# Antibody Fv design against a stress-response A/B barrel protein

The target is a stress-response A/B barrel domain-containing protein from Chara braunii.

Target sequence: MLRHVALLEMKDGTPDSAVAGILTELESLKRTLPAEVKLVNYTFGQDAGLVPSGNAHVAVVADFEDEDGYRAYQSNAEHQAIIKNFIIPHLRKLTTSQFIIKA

Starting Fv, with heavy (HC) and light (LC) chains each numbered sequentially: VH: QVQLVESGPGLVQPSQSLSITCTVSGFSLNNGGIHWVRQSPGKGLEWLGVIQFDIFKEYNAAFISRLSITKDNSKSQVFFKMNSLQPNDTAVYYCDRVDVDLNAMQYWGQGTLVTVSA VL: DVLMTQSPLSLPVSLGDQASISCRSSQTIVERGGYRFLEWYLQKPGQSPKLLIYKVSNRAYGVPDRFSGSGSGTDFTLKISRVEAEDLGVYYCFQSQHDPATFGGGTKLEIK

Here is the predicted structure of the unmutated complex.
Amino acid sequence: MLRHVALLEMKDGTPDSAVAGILTELESLKRTLPAEVKLVNYTFGQDAGLVPSGNAHVAVVADFEDEDGYRAYQSNAEHQAIIKNFIIPHLRKLTTSQFIIKA
Amino acid sequence: QVQLVESGPGLVQPSQSLSITCTVSGFSLNNGGIHWVRQSPGKGLEWLGVIQFDIFKEYNAAFISRLSITKDNSKSQVFFKMNSLQPNDTAVYYCDRVDVDLNAMQYWGQGTLVTVSA
Amino acid sequence: DVLMTQSPLSLPVSLGDQASISCRSSQTIVERGGYRFLEWYLQKPGQSPKLLIYKVSNRAYGVPDRFSGSGSGTDFTLKISRVEAEDLGVYYCFQSQHDPATFGGGTKLEIK
Repeated sequence: MLRHVALLEMKDGTPDSAVAGILTELESLKRTLPAEVKLVNYTFGQDAGLVPSGNAHVAVVADFEDEDGYRAYQSNAEHQAIIKNFIIPHLRKLTTSQFIIKA
Repeated sequence: QVQLVESGPGLVQPSQSLSITCTVSGFSLNNGGIHWVRQSPGKGLEWLGVIQFDIFKEYNAAFISRLSITKDNSKSQVFFKMNSLQPNDTAVYYCDRVDVDLNAMQYWGQGTLVTVSA
Repeated sequence: DVLMTQSPLSLPVSLGDQASISCRSSQTIVERGGYRFLEWYLQKPGQSPKLLIYKVSNRAYGVPDRFSGSGSGTDFTLKISRVEAEDLGVYYCFQSQHDPATFGGGTKLEIK
């Protein structure tokens, strides 16, 4: 199983409504991603505020059965539209990692 | 200080491929996007495509069958390749940096003229 | 593709005049994610295009306040309240909301 993690650091002054919009669009994507994505788990959220500073503002965690599922996710048109229209306009920095999870 | 420099072949024969290297300095390619735009007497400014944040590429549909944009973050280089050039592909080709705060093409290279012989 | 139609194609002015340049899109430019993807660029002779306005009405770095952008829907306007010699050149509008991103055909601002 392949886990993909994306950490979004938003621009200074990004309104709460923009972050909420991202999360709303990801909830919609969760329902519409096709079977070829082989999605096992898909969770995301705003930083909980447990650390005073330095954390990313939004985290996205997606688990796929295999690498082909991950590639289908990355190329998915609805996912790409969310990135373009909701994420990139407010994004200061993106950090990602992909790693294997043993069953 | 942000700078972009296009390096291209100048003259290309019909049906050949075009390769342009955009070398950047003053910012990290990991954080933001590079757009490609060309300018010709007949068609003016045409947006060709973008590569952003290692997670997003988009190509103008008119060029998607023959265009490839890639990058090497460690070399601070973006690579533009277009196949099957014809004389109407003669243009000045620009690479452009999106400013993270403006989310718009604030920084332009000087451009490189590519002439496709008739 | 979204067609960006500029008018006039050529705008002769005297220095100190007010200038107004129109850009009309074939599809509505609406707010998405808090952002309207409509921009204006100036290209002076022999130079690369230079960003003037982003998000319909925001001036880019170092752009004088005599430049203002406005509009909504399909109709957008760039105004120059008092034209200076350095403002001469070709002005382009640009949208990136609809795929592919497209430029207008340009408006040449020139001396009468």

Every structure and outcome here is computed, and none comes from measurement.

## The heavy-chain loops

The first candidate puts arginine in place of HC Asn103, in CDR-H3, and is predicted to weaken binding greatly. The asparagine only grazes target Lys11, Ile88 and Pro89, and the arginine variant has no reliable pose. A long, positive side chain may be hard to fit so near a lysine. The starting Fv remains the working design.

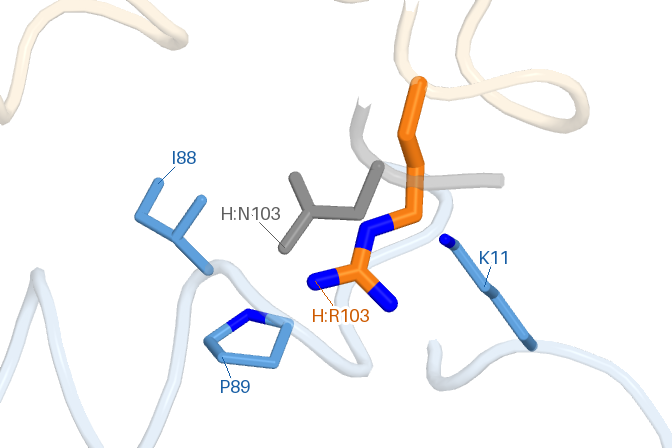
Arginine in place of HC Asn103 near target Lys11, Ile88 and Pro89, with the old side chain gray, the new one orange and the target's residues blue. In every panel, a dashed line is a polar contact in that particular model; the text follows the consensus of the predictions, so the two can differ.

If glutamate goes in place of HC Phe56, in CDR-H2, the working design is expected to remain the better binder. The ring lies against Gln80, Ile83 and Lys84 of a target helix and Ile88 just beyond it. The glutamate variant cannot be placed with confidence, which suggests that a charge is a poor substitute for this broad nonpolar contact.

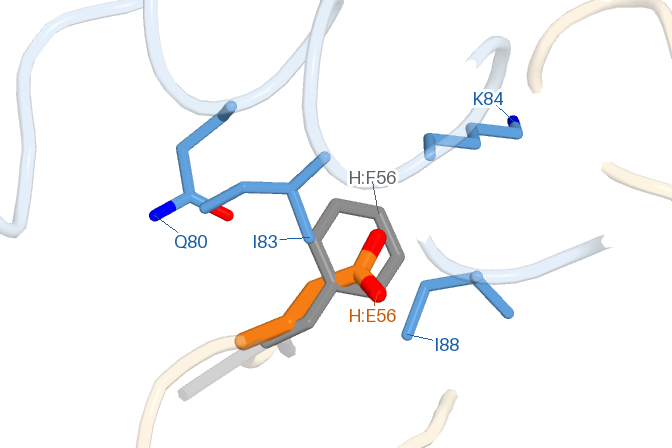
Glutamate in place of HC Phe56, with target Gln80, Ile83, Lys84 and Ile88.

Assuming the binder acquires asparagine in place of HC Gln52, also in CDR-H2, the modelled complex is about as stable as before. Both amides rest against target Ile88, so the shorter one seems to do the same job. HC Phe53 picks up a contact with target Arg92, to no evident benefit, and Gln52 stays.

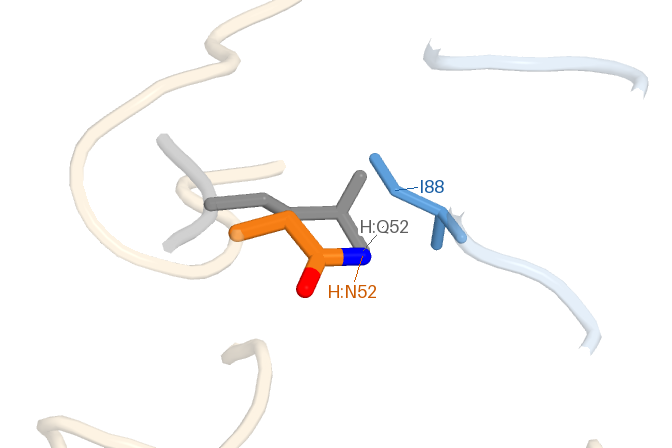
Asparagine in place of HC Gln52, with target Ile88.

With glutamate in place of HC Asp101, in CDR-H3, predicted binding is enhanced. The aspartate hardly reaches target Lys11, whereas the glutamate makes a backbone hydrogen bond to it and a salt bridge with target Arg92. One extra methylene probably brings the same charge within reach of a partner. This candidate becomes the working design.

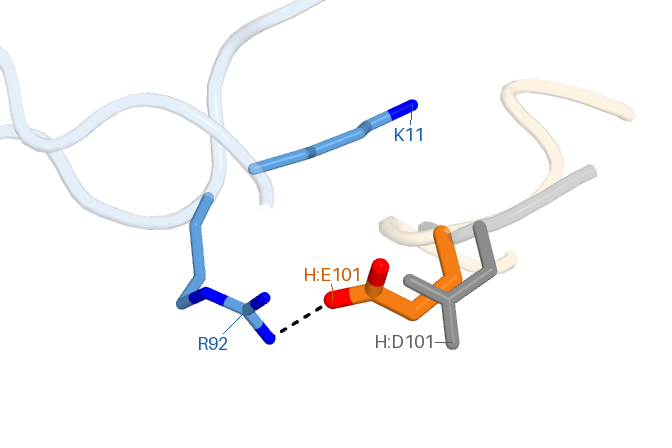
Glutamate in place of HC Asp101, with target Lys11 and Arg92.

## CDR-L3 and target Lys84

The variant with asparagine in place of LC Asp99 is predicted to bind better. The aspartate forms a salt bridge with target Lys84, while the asparagine has no lasting contact and LC Gln97 gains a backbone hydrogen bond to that lysine. Lys84 already pairs with HC Glu58 in the starting Fv, so a second acid may add little, and the loop may sit better without it. The mutation is carried forward.

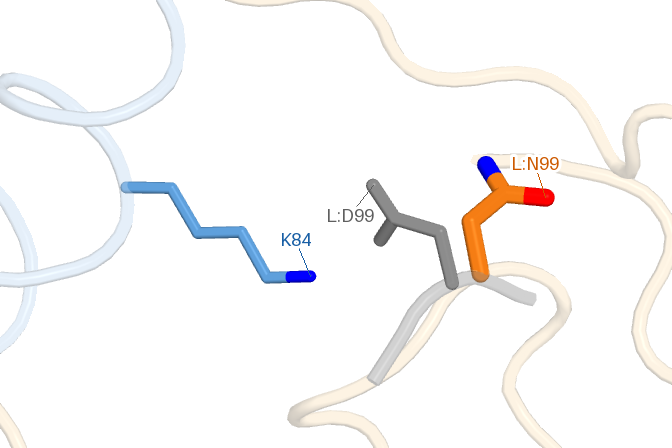
Asparagine in place of LC Asp99, with target Lys84.

## The heavy chain along the target's helix and strand

Glutamate in place of HC Gln52 weakens predicted binding and is dropped. Either side chain touches target Ile88, so the contacts alone do not explain the loss. A likely cost is holding a charge against a nonpolar residue, where both neutral amides are tolerated.

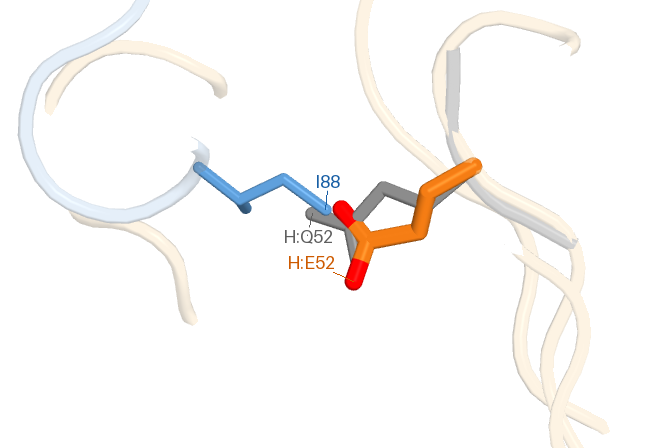
Glutamate in place of HC Gln52, with target Ile88.

If tryptophan goes in place of both HC Asn31 (CDR-H1) and HC Val100 (CDR-H3), the working design is predicted to be the better binder by far. Position 31 goes from brushing the target strand at Arg92, Lys93 and Leu94 to leaning on Lys93. Position 100 keeps its backbone hydrogen bond to target Lys11 and its contact with Arg92, and now presses on Lys11 too. However, the salt bridge from HC Glu101 to Arg92 disappears. The added bulk may displace it, though neither mutation can be blamed individually.

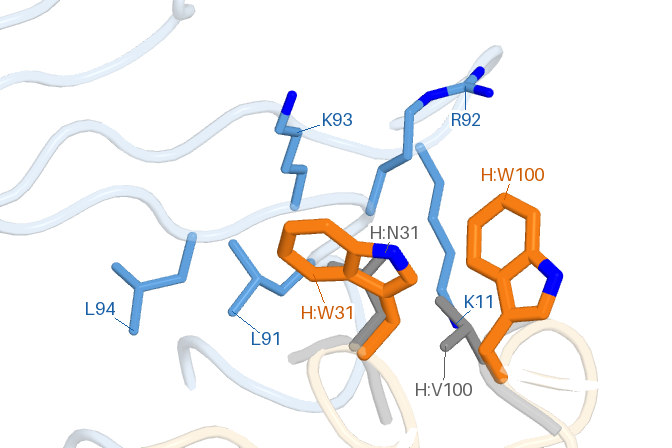
Tryptophan in place of HC Val100 and HC Asn31, with target Lys11, Leu91, Arg92, Lys93 and Leu94.

Assuming the binder acquires proline in place of HC Phe56, the computed complex is far less stable. Proline gives up the ring's whole patch and meets only target Gln74. HC Ile55 shifts onto target Ile88, losing its backbone hydrogen bond to Gln80 and its contact with Leu94, and HC Val100 leaves target Arg92. Besides removing the ring, proline probably distorts CDR-H2. Phe56 stays.

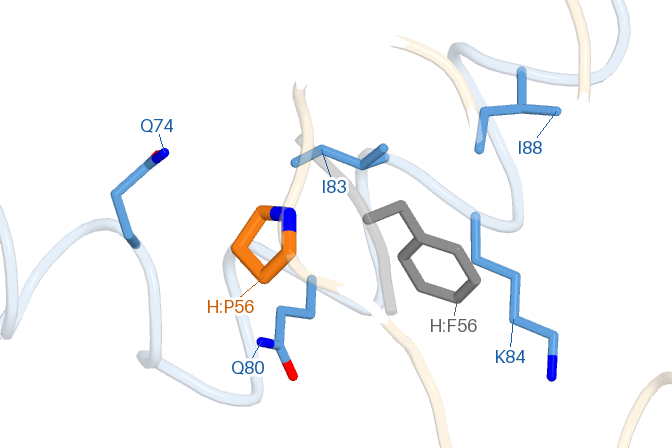
Proline in place of HC Phe56, with target Gln74, Gln80, Ile83, Lys84 and Ile88.

## CDR-L1 and CDR-L3

With alanine in place of LC Arg36 and asparagine in place of LC Gln97, binding is expected to improve. Position 36, in CDR-L1, has no steady contact before or after, and position 97, in CDR-L3, keeps its backbone hydrogen bond to target Lys84.

The changes appear elsewhere. HC Asn103 gains hydrogen bonds to target Lys11 and the backbone of Ile88, and LC Arg32 gains a salt bridge with target Glu25, while LC Gly33 loses its backbone hydrogen bond to target His90. The loops seem to settle differently, but the credit cannot be divided between the mutations. Both enter the working design.

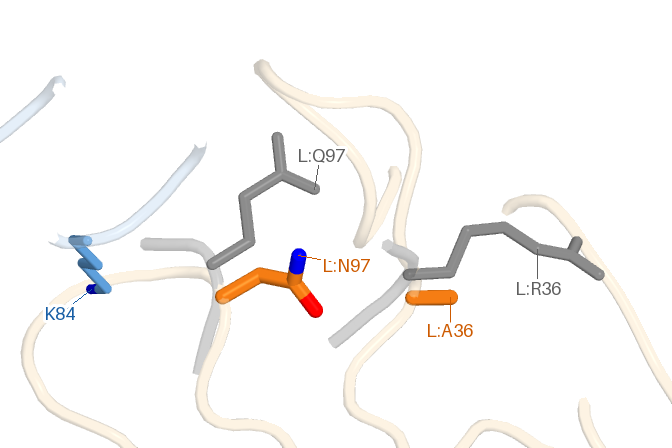
Asparagine in place of LC Gln97 and alanine in place of LC Arg36, with target Lys84.

The variant with glutamate in place of LC Tyr35, in CDR-L1, is predicted to bind worse. The tyrosine covers target Pro89 and His90 and hydrogen-bonds to the histidine, whereas glutamate holds on to neither. LC Arg32 also loses its salt bridge with target Glu78 and its contact with Phe86. A new hydrogen bond from HC Asn103 to the backbone of target Pro89 does not compensate. The ring appears to steady this part of the interface, and it is retained.

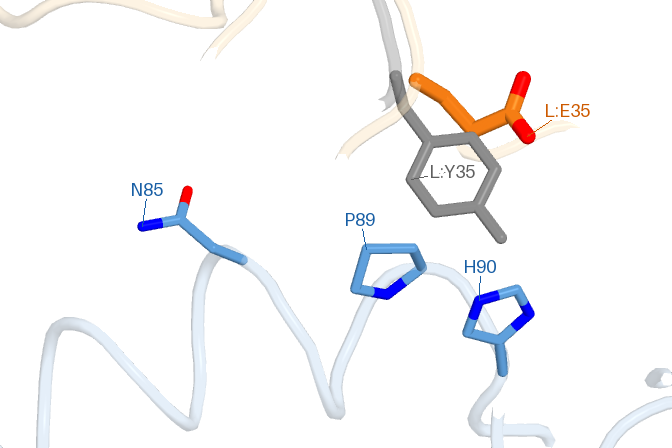
Glutamate in place of LC Tyr35, with target Asn85, Pro89 and His90.

## The heavy chain around target Ile88 and Lys11

Leucine in place of HC Gln52, together with alanine in place of HC Val100, weakens modelled binding. Leucine touches target Ile88 as glutamine does. Alanine keeps the backbone hydrogen bond to target Lys11 but falls short of Arg92, and HC Asn31 comes away from target Lys93. Thinner packing along the strand is a plausible cause, though the two mutations are not separated. Neither is kept.

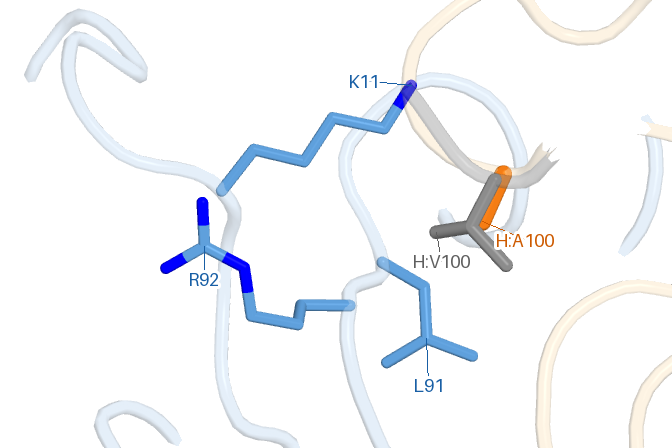
Alanine in place of HC Val100, with target Lys11, Leu91 and Arg92.

If threonine goes in place of HC Asn31 and tyrosine in place of HC Phe56, the working design is roughly matched in predicted binding. Asn31 by now rests on target Lys93 and hydrogen-bonds to the backbone of Leu94, while threonine only skims Arg92 and Lys93. Tyrosine covers the same target residues as phenylalanine. Either ring seems to suit that patch, although opposing effects of the two mutations could cancel. The working design is unchanged.

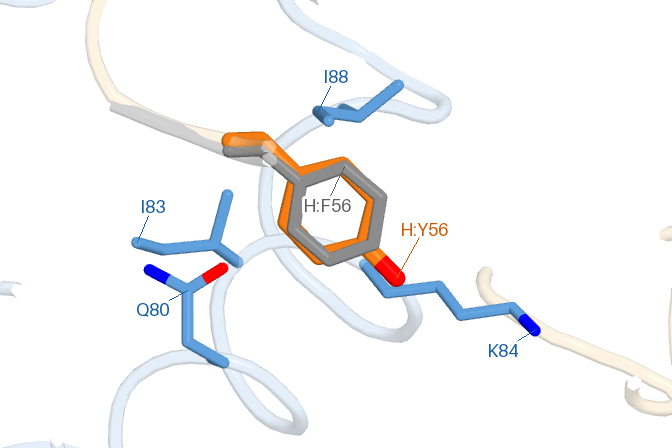
Tyrosine in place of HC Phe56, with target Gln80, Ile83, Lys84 and Ile88.

Assuming the binder acquires aspartate in place of HC Asn103, the predicted complex is much less stable. The asparagine hydrogen-bonds to target Lys11 and the backbone of Ile88, and lies against Pro89. Aspartate trades all this for a salt bridge with Lys11, and HC Glu101 loses its backbone hydrogen bond to that lysine. A carboxylate cannot donate a hydrogen bond to a backbone carbonyl as an amide can, which may explain why the charge pair is a poor exchange.

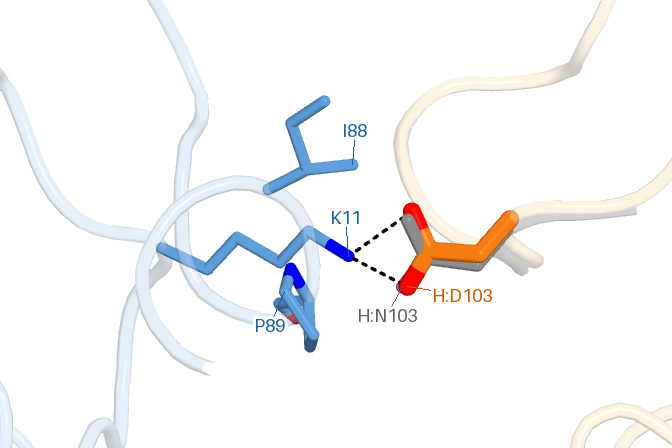
Aspartate in place of HC Asn103, with target Lys11, Ile88 and Pro89.

With leucine in place of HC Ile55, in CDR-H2, computed binding is reduced. Both isomers contact target Ile83 and Leu94, but the backbone hydrogen bond to target Gln80 is lost with leucine. Branching close to the backbone may help isoleucine hold the loop in position for that bond, and Ile55 stays.

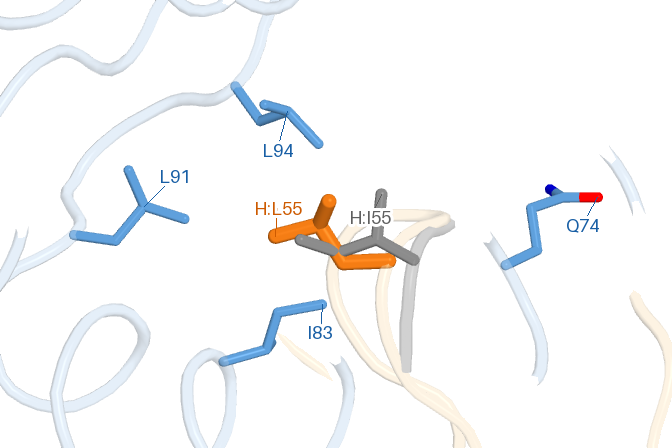
Leucine in place of HC Ile55, with target Gln74, Ile83, Leu91 and Leu94.

The variant with valine in place of HC Asn103 is expected to bind worse and is set aside. Valine is similar in size and keeps the contact with target Pro89, but it cannot make the side-chain hydrogen bonds to Lys11 and Ile88. Filling the space is apparently not enough.

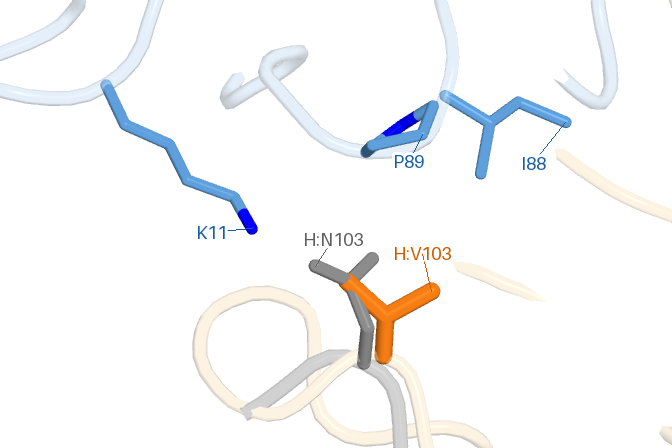
Valine in place of HC Asn103, with target Lys11, Ile88 and Pro89.

Histidine in place of HC Asn103 sharply weakens predicted binding. The ring lies against target Ile88 and Pro89 but makes neither of the asparagine's hydrogen bonds. LC Lys55 is no longer close to the like charge of target Lys11, yet that relief does not offset the loss. Taken with arginine, aspartate and valine, this suggests that the site needs a small, neutral group that both donates and accepts hydrogen bonds.

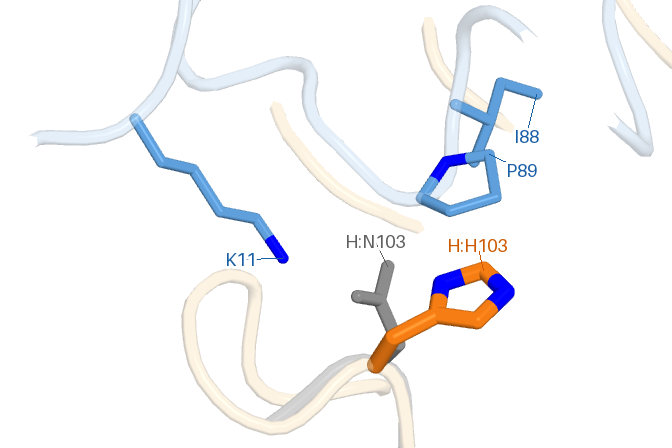
Histidine in place of HC Asn103, with target Lys11, Ile88 and Pro89.

## The resulting Fv

The best design overall has glutamate in place of HC Asp101, alanine in place of LC Arg36, and asparagine in place of both LC Gln97 and LC Asp99. Its interface is modelled with confidence, and it is predicted to bind far better than the starting Fv.

Final sequence: VH: QVQLVESGPGLVQPSQSLSITCTVSGFSLNNGGIHWVRQSPGKGLEWLGVIQFDIFKEYNAAFISRLSITKDNSKSQVFFKMNSLQPNDTAVYYCDRVDVELNAMQYWGQGTLVTVSA VL: DVLMTQSPLSLPVSLGDQASISCRSSQTIVERGGYAFLEWYLQKPGQSPKLLIYKVSNRAYGVPDRFSGSGSGTDFTLKISRVEAEDLGVYYCFQSNHNPATFGGGTKLEIK

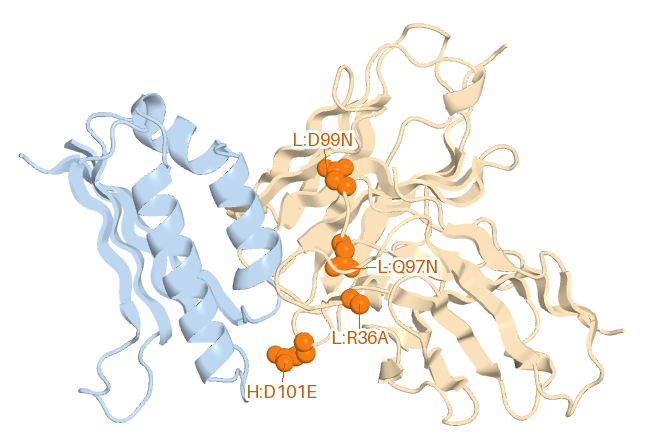
The whole final complex, with the target pale blue, the binder pale orange and the side chains that differ from the start as orange spheres.

## What the target wants from a binder

Around target Ile83, Ile88 and Leu94, the predictions favor nonpolar cover from CDR-H2: an aromatic ring at HC 56 and isoleucine at HC 55, with HC Phe53 alongside and a neutral amide at HC 52. Target Pro89 and His90 are suited by tyrosine at LC 35, with LC Phe37 also resting on the proline.

At target Lys11 and Arg92, the predictions favor asparagine at HC 103, the longer acid glutamate at HC 101, and valine at HC 100, whose larger and smaller replacements both fare worse, though only in paired mutations. Near target Lys84, which pairs with HC Glu58, they prefer neutral asparagine at LC 99. Alanine at LC 36 and asparagine at LC 97 are favored as a pair, with LC Arg32 reaching target Glu25 and Glu78.

The predictions argue against acids at HC 52, HC 56 and LC 35, proline at HC 56, paired tryptophans at HC 31 and HC 100, and every tested replacement of HC Asn103. A lysine on the target is not sufficient reason to place an acid opposite it, particularly where that costs existing hydrogen bonds.